The target is a DUF4304 domain-containing protein from Bacillaceae.

Target sequence: MLLKGVFMDIKEFKKFVDEVLLANGMKKRRSNYYFDNEDIISVLGLQKTSYTNGYYLNLSYVIKDLNTKEISNYTNGNIRLSFKFKYNRKLTDLIEIHNVEKELLIEQFDKNINKYILSIKSISDLQKLLKKEPELLFHTTLETKKFLDID

Starting binder sequence: SNLSEEEIEAAKKELQKQEDILRALDNELAEKWKEYKKDPTEEAKAILEELEVLIDETVAKIDAIEDILN

This is the structural model for those sequences.
């Protein structure tokens, strides 16, 4: 039997995501969560995969000085990335909620929220993150890379 | 708008598909950036710009579907 620990079902998981993001000062609009700061708006969306009962936590940063478009969801940011979760010494952006114990999932969310949302308020914060961990970034535009002076 | 349950489910499935496509395009862009960084030719730059166009088109589709569902 794989299930000695406590696991969330889908309903519990969605409720947990909603509650933890709001408790950390994000504001919900439609299906996305926003953390608005001086330079940066962090936008987080929950995406169910079409292949499995897995989920991604898709994050984007909207750089206010670059943004000329209306922001309606996480895809509209200047930079997109995903929360990273560590299970059994493997790093993944895919959450298969039936494979992760509840306490570990809570811990991983807290770590990601602090590292990628609460700690990222200014252009300088974002530059430091991306220079330290360039492998986390899988989408940005040429314009954004130039603005942030990153490779 | 008065969408039927069938139309809502179809829109949700299309959203999942477009989000998966966007993820694939983002991954391809990241790989082509690595290639461009190693050898910054005009051809490699054109590939990046082409991917950015495809990405913008996919984002526009997602925005439209989100508007339908909300």
């Amino acid at each position: 039997m794989l299930l000695k620990g406590v696991f969330m079902d889908i309903k519990e998981f969605k409720k947990f995501v909603d509650e933890v993001l709001l408790a950390n000062g994000m504001k919900k609009r439609r299906s996305n969560y926003y953390f608005d700061n001086e330079d940066i708006i962090s936008v987080l969306g929950l995406q169910k995969t079409s292949y499995t009962n897995g989920y991604y936590l898709n994050l984007s940063y909207v750089i206010k000085d670059l943004n000329t478009k209306e922001i309606s969801n996480y895809t509209n940011g200047n930079i997109r990335l995903s929360f990273k979760f560590k299970y059994n010494r493997k790093l993944t952006d895919l959450i298969e909620i039936h494979n992760v114990e509840k306490e570990l999932l809570i811990e991983q969310f807290d770590k990601n929220i602090n590292k990628y949302i609460l700690s990222i308020k200014s252009i300088s914060d974002l530059q430091k993150l991306l220079k330290k961990e360039p492998e986390l970034l899988f989408h940005t535009t040429l314009e954004t890379k130039k603005f942030l002076d990153i490779d | 708008s008065n969408l039927s349950e069938e139309e809502i489910e179809a829109a949700k499935k299309e959203l999942q598909k477009q989000e998966d496509i966007l993820r694939a395009l983002d991954n391809e862009l990241a790989e082509k950036w690595k290639e461009y960084k190693k050898d910054p030719t005009e051809e490699a730059k054109a590939i990046l710009e082409e991917l950015e166009v495809l990405i913008d088109e996919t984002v526009a589709k997602i925005d439209a579907i989100e508007d339908i569902l909300n």

All structures and binding outcomes here come from computation, not measurement.

## Mutant 1

Binder E52, in helix 2, rests against target T141 and hydrogen-bonds to the backbone of L142. What does E52A do?

It is predicted to diminish binding sharply, so the starting design remains the incumbent. The binder shifts, A52 meets target F138, and binder D20, L22 and A30 lose contacts. The glutamate's hydrogen bond, which alanine cannot make, may help hold the pose.

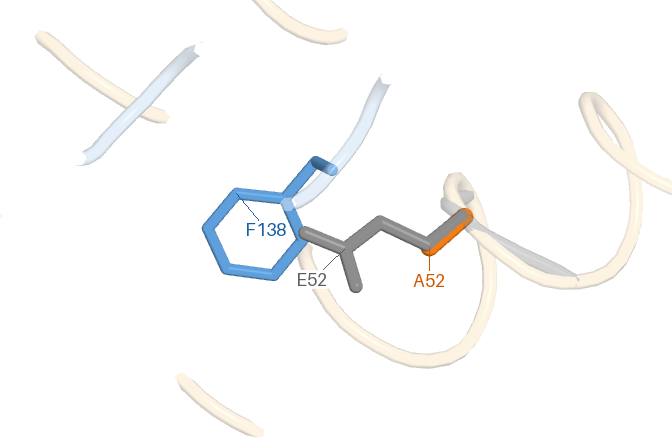
E52A near target F138, with the old binder overlaid on the new pose (old side chain gray, new orange, target residues blue). Only one of the repeated predictions is pictured each time, with dashes for its possible hydrogen bonds; the text follows the consensus of the predictions, so the two can differ.

## Mutant 2

In binder helix 1, E19 touches target Q47 and hydrogen-bonds to Y74, D26 forms a salt bridge with target R80, and N27 has no steady partner. How do E19L, D26Y and N27M fare together?

The modelled interface deteriorates severely, and no reliable pose emerges. Removing two carboxylates from polar partners is a plausible cause, though no single substitution can be blamed.

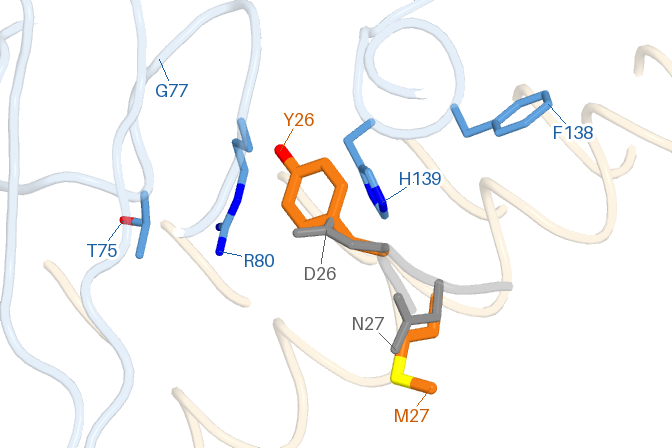
D26Y and N27M with target T75, R80, F138 and H139.

## Mutant 3

Binder R23, in helix 1, lies against target Y56, hydrogen-bonds to N58 and S82, and pairs with D93. What if R23K joins D26Y, at the bridge to target R80, and L48K, in helix 2 at the fringe of target L142?

The trio is predicted to be very harmful, leaving the binder's placement uncertain. Lysine keeps arginine's charge but offers fewer hydrogen bonds. However, both this mutant and the previous one carry D26Y, so the broken bridge is equally suspect.

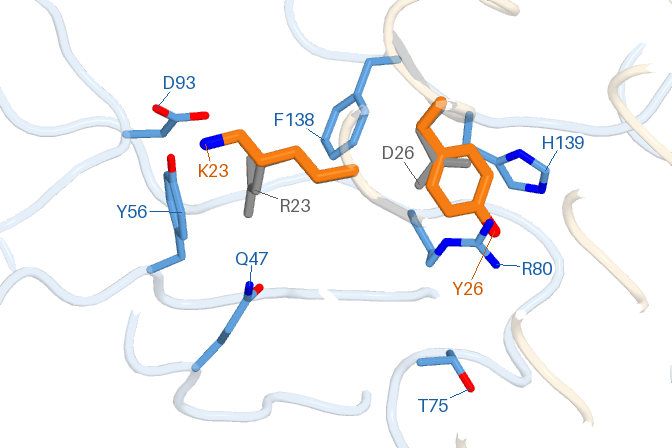
R23K and D26Y overlaid on the earlier pose, with target Y56, R80 and D93.

## Mutant 4

Binder A30, in helix 1, touches target F138. In helix 2, E66 grazes target R30, S31 and N73, while D67 pairs with that arginine. What follows from A30E, E66Q and D67P?

Predicted binding falls steeply, with no trustworthy pose. A charge beside an aromatic ring, lost acids near target R30 and a helix-disrupting proline could each contribute.

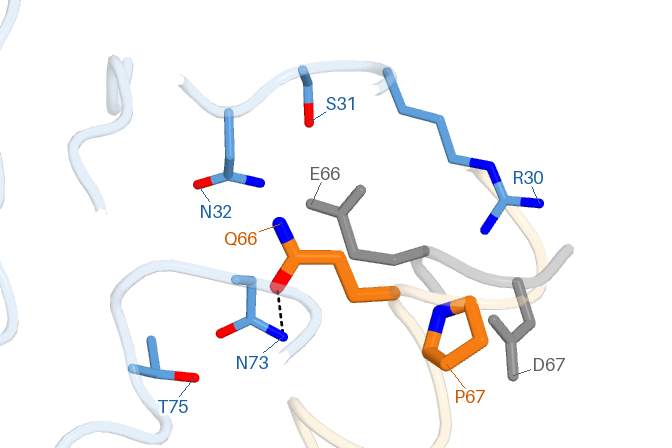
E66Q and D67P near target R30, S31 and N73.

## Mutant 5

Binder E66 only brushes target R30, S31 and N73. Does shortening it with E66D matter?

The substitution is predicted to boost binding, and this mutant becomes the incumbent. D66 forms a salt bridge with target R30, probably because the shorter side chain positions its charge better. Farther away, binder W33 gains a hydrogen bond to the backbone of target T140.

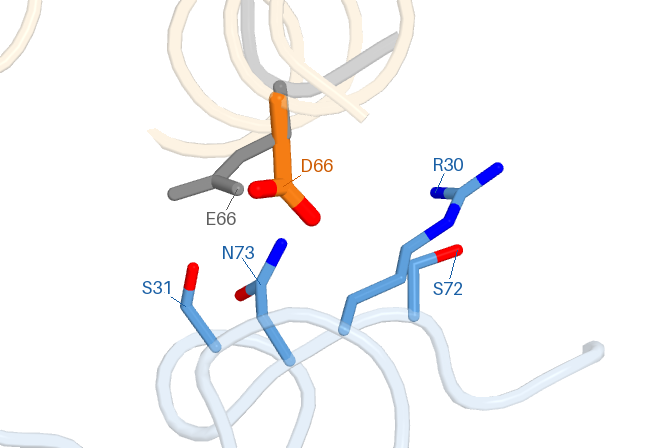
E66D with target R30, S31, S72 and N73.

## Mutant 6

Binder E19 contacts target Q47 and Y74. In helix 2, I62 leans on target T75, and D63 hydrogen-bonds to target N73 and N76. What do E19T, I62K and D63L do?

Together they are predicted to diminish binding greatly, and no dependable pose is found. Leucine cannot replace aspartate's hydrogen bonds, lysine puts charge into a packing site, and threonine may be too short, but their effects cannot be separated.

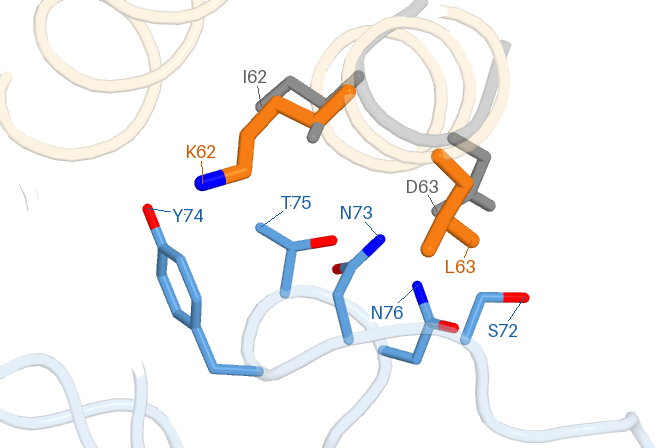
I62K and D63L overlaid on the earlier pose, with target N73, T75 and N76.

## Mutant 7

Binder I55, in helix 2, scarcely reaches target R80. What happens with I55Y?

The modelled interface deteriorates markedly. Y55 hydrogen-bonds to target Y74, but the binder shifts: its L22 leaves target R80, and its W33 loses target T140 and L142. In this sequence, the larger ring seems to be accommodated at the expense of other contacts.

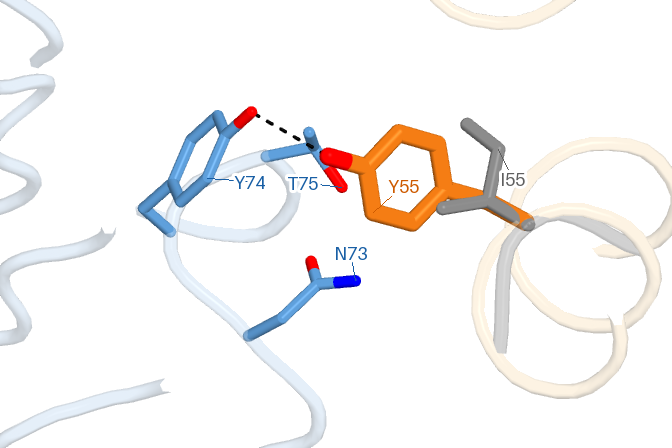
I55Y near target N73, Y74 and T75, with the old binder overlaid on the new pose.

## Mutant 8

Binder Q16, in helix 1, touches target S50; E49, in helix 2, skims target L142; and D63 hydrogen-bonds to target N73 and N76. How do Q16E, E49V and D63N fare?

They are predicted to be harmless, and the incumbent stands. E16 adds contact with target K48, while V49 has no steady partner. N63 keeps the same hydrogen bonds, suggesting that polarity matters more than charge there.

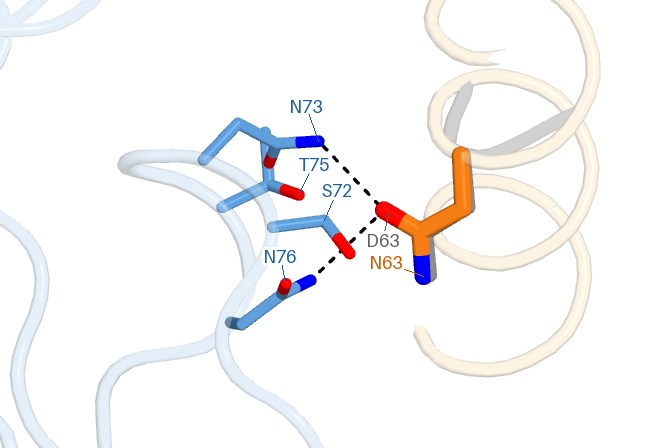
D63N with target S72, N73, T75 and N76.

## Mutant 9

Binder L29, in helix 1, lightly touches target F138 and T140. What does L29Y change?

Predicted binding hardly moves, so the substitution is not kept. Y29 lies against target T140 and hydrogen-bonds to the backbone of L142, but binder A30 loses target H139 and W33 loses its bond to target T140. Gains and losses apparently cancel.

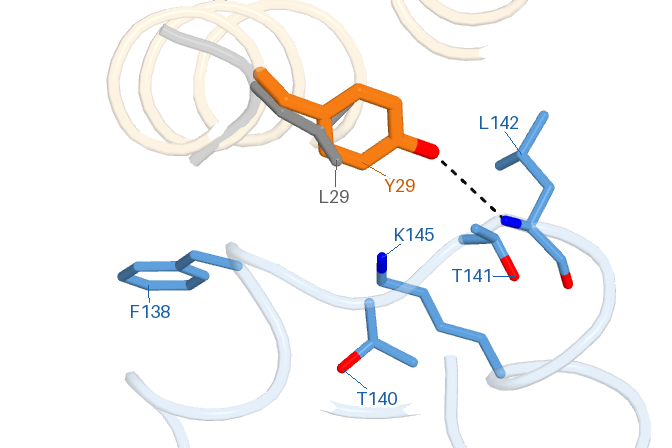
L29Y with target F138, T140 and L142.

## Mutant 10

Binder R23 engages target Y56, N58, S82 and D93. What is the effect of R23H alone?

It is predicted to be harmful. H23 still touches target Y56, but the hydrogen bonds and salt bridge disappear. Histidine is shorter and mostly uncharged, so it probably cannot span this polar site.

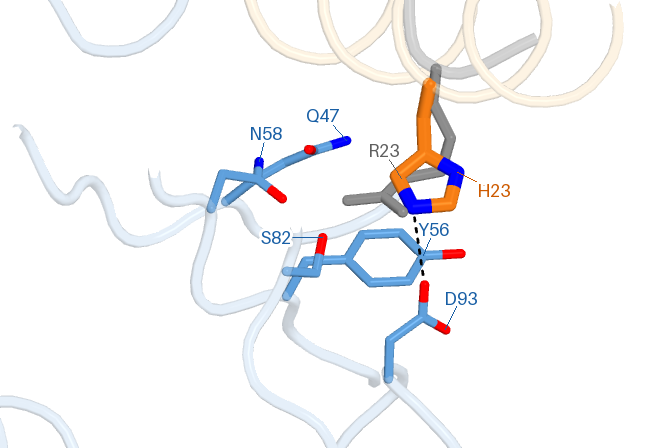
R23H with target Y56, N58, S82 and D93.

## Mutant 11

Binder Q16 touches target S50, I55 grazes target R80, and N70, in the terminal loop, rests on target R30. What comes of combining Q16E, I55Y and N70H?

The modelled interface improves, and all three enter the incumbent. E16 forms a salt bridge with target K48, and H70 stays against target R30. Y55 now lies along target R80, hydrogen-bonding to it and to the backbone of T75. Binder D26 gains a hydrogen bond to target H139 and K34 pairs with target E135, although binder L22 and W33 lose contacts. Since I55Y alone fared badly, its value appears to depend on context, and no one substitution earns the credit.

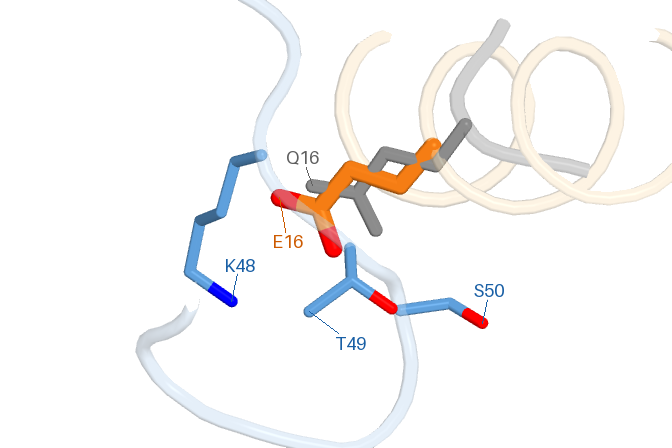
Q16E with target K48, T49 and S50.

## Mutant 12

Binder V59, in helix 2, sits against target T75. Does V59A make a difference?

It is predicted to be harmless but is not adopted. A59 keeps only a faint contact with target T75, so valine's extra bulk seems to add little.

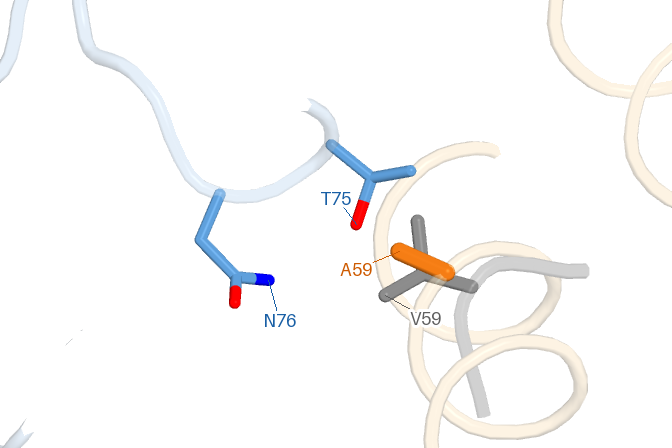
V59A with target T75 and N76.

## Mutant 13

Binder E19 hydrogen-bonds to target Y74 and, through its backbone, to Q47. L48 has no steady partner, and D63 hydrogen-bonds to target N73. What do E19Q, L48P and D63N do?

Predicted binding is about level, and the incumbent stays. Q19 and N63 preserve those hydrogen bonds, suggesting that amides can replace these acids. P48 remains off the interface, though proline is generally risky in a helix.

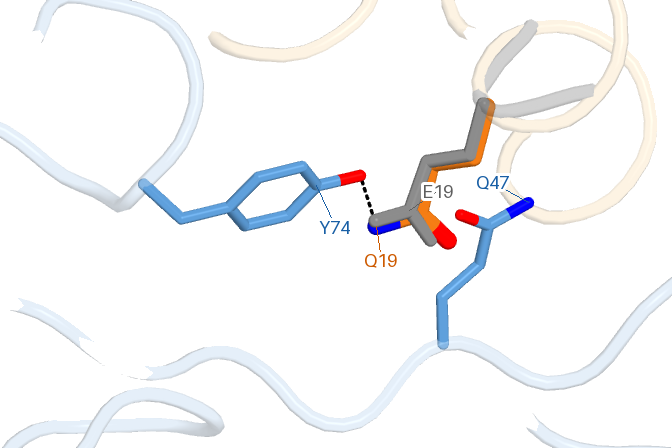
E19Q with target Q47 and Y74.

## Mutant 14

Along binder helix 1, R23 engages target Y56, N58, S82 and D93, A30 touches target F138 and H139, and K34 contacts target F138 and pairs with E135. How do R23H, A30V and K34Y fare?

They are predicted to be highly harmful, with no credible placement of the binder. R23H alone did less damage in an earlier incumbent, so added bulk near target F138 may compound it.

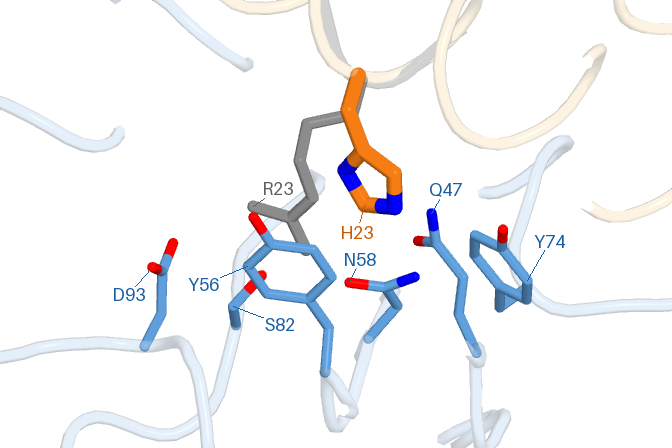
R23H overlaid on the earlier pose, with target Y56, N58, S82 and D93.

## Mutant 15

Binder D20, in helix 1, hydrogen-bonds to target Q47, T49 and S50 and touches Y51. K34 contacts target E135 and F138, and V59 meets target T75. What follows from D20T, K34I and V59A?

The modelled interface is about as good as before, and nothing is carried forward. T20 and A59 make only glancing contacts, I34 keeps target F138, and binder E16 loses its salt bridge. Binder W33 and E52 regain contacts with target T141, L142 and K145 between them, which may compensate.

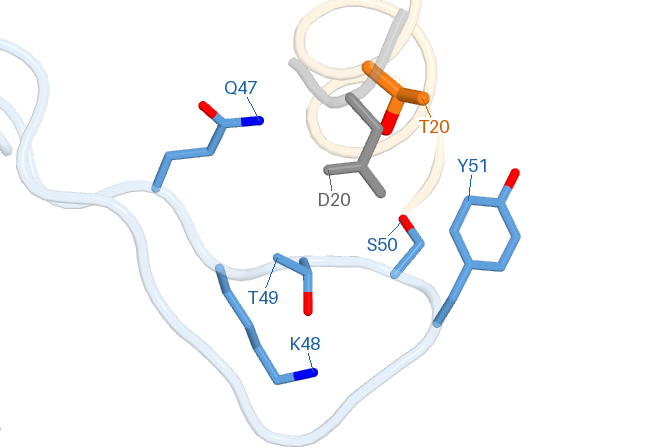
D20T with target Q47, T49, S50 and Y51.

## Mutant 16

Binder K37, in helix 1, touches target F138, while L48 and E49 in helix 2 lack steady partners. What do K37Y, L48V and E49V do?

They are predicted to be helpful, and this mutant becomes the incumbent. Y37 reaches target F138 and K145, V49 brushes target L142, and V48 makes no steady contact. Binder W33 gains contact with target K145, and binder K45 and E52 with target L142, while binder E16 and K34 lose their salt bridges. Broader packing on this patch may explain the gain, but the tyrosine is not tested alone.

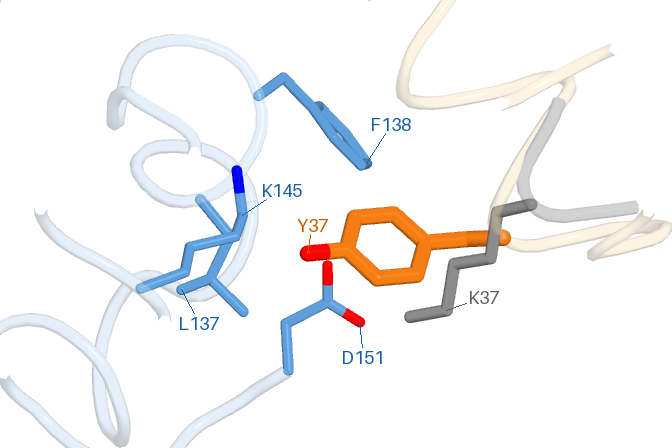
K37Y with target L137, F138, K145 and D151.

## What the target favors

The best design carries Q16E, K37Y, L48V, E49V, I55Y, E66D and N70H. It has a confidently modelled interface and is predicted to bind far better than the start.

Final binder sequence: SNLSEEEIEAAKKELEKQEDILRALDNELAEKWKEYYKDPTEEAKAIVVELEVLYDETVAKIDAIDDILH

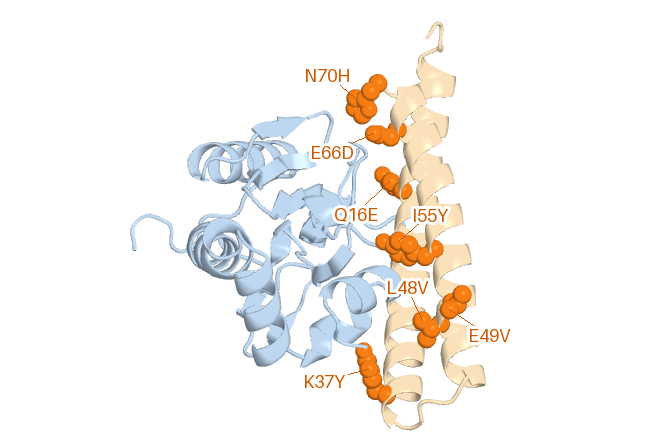
The final complex, with the target pale blue, the binder pale orange and side chains that differ from the start as orange spheres.

Single substitutions give the clearest lessons. The predictions favor arginine at binder position 23 for target N58, S82 and D93, glutamate at 52 for the backbone of target L142, and aspartate at 66 for target R30.

With less certainty, they favor acids at binder positions 26 and 67, facing target R80 and R30, and an acid or amide at 19 and 63, facing target Y74 and N73. The target patch of F138, L142 and K145 suits the binder's small A30 and aromatic W33 and Y37, while target T75 takes nonpolar L22 and I62. Tyrosine at binder position 55 fits against target R80, but is favored only in combination. Binder positions 20, 29, 34, 48, 49 and 59 appear more forgiving.

The predictions argue against shortening binder R23 or E52, replacing acids that have polar partners with hydrophobic residues, and adding bulk that displaces the binder.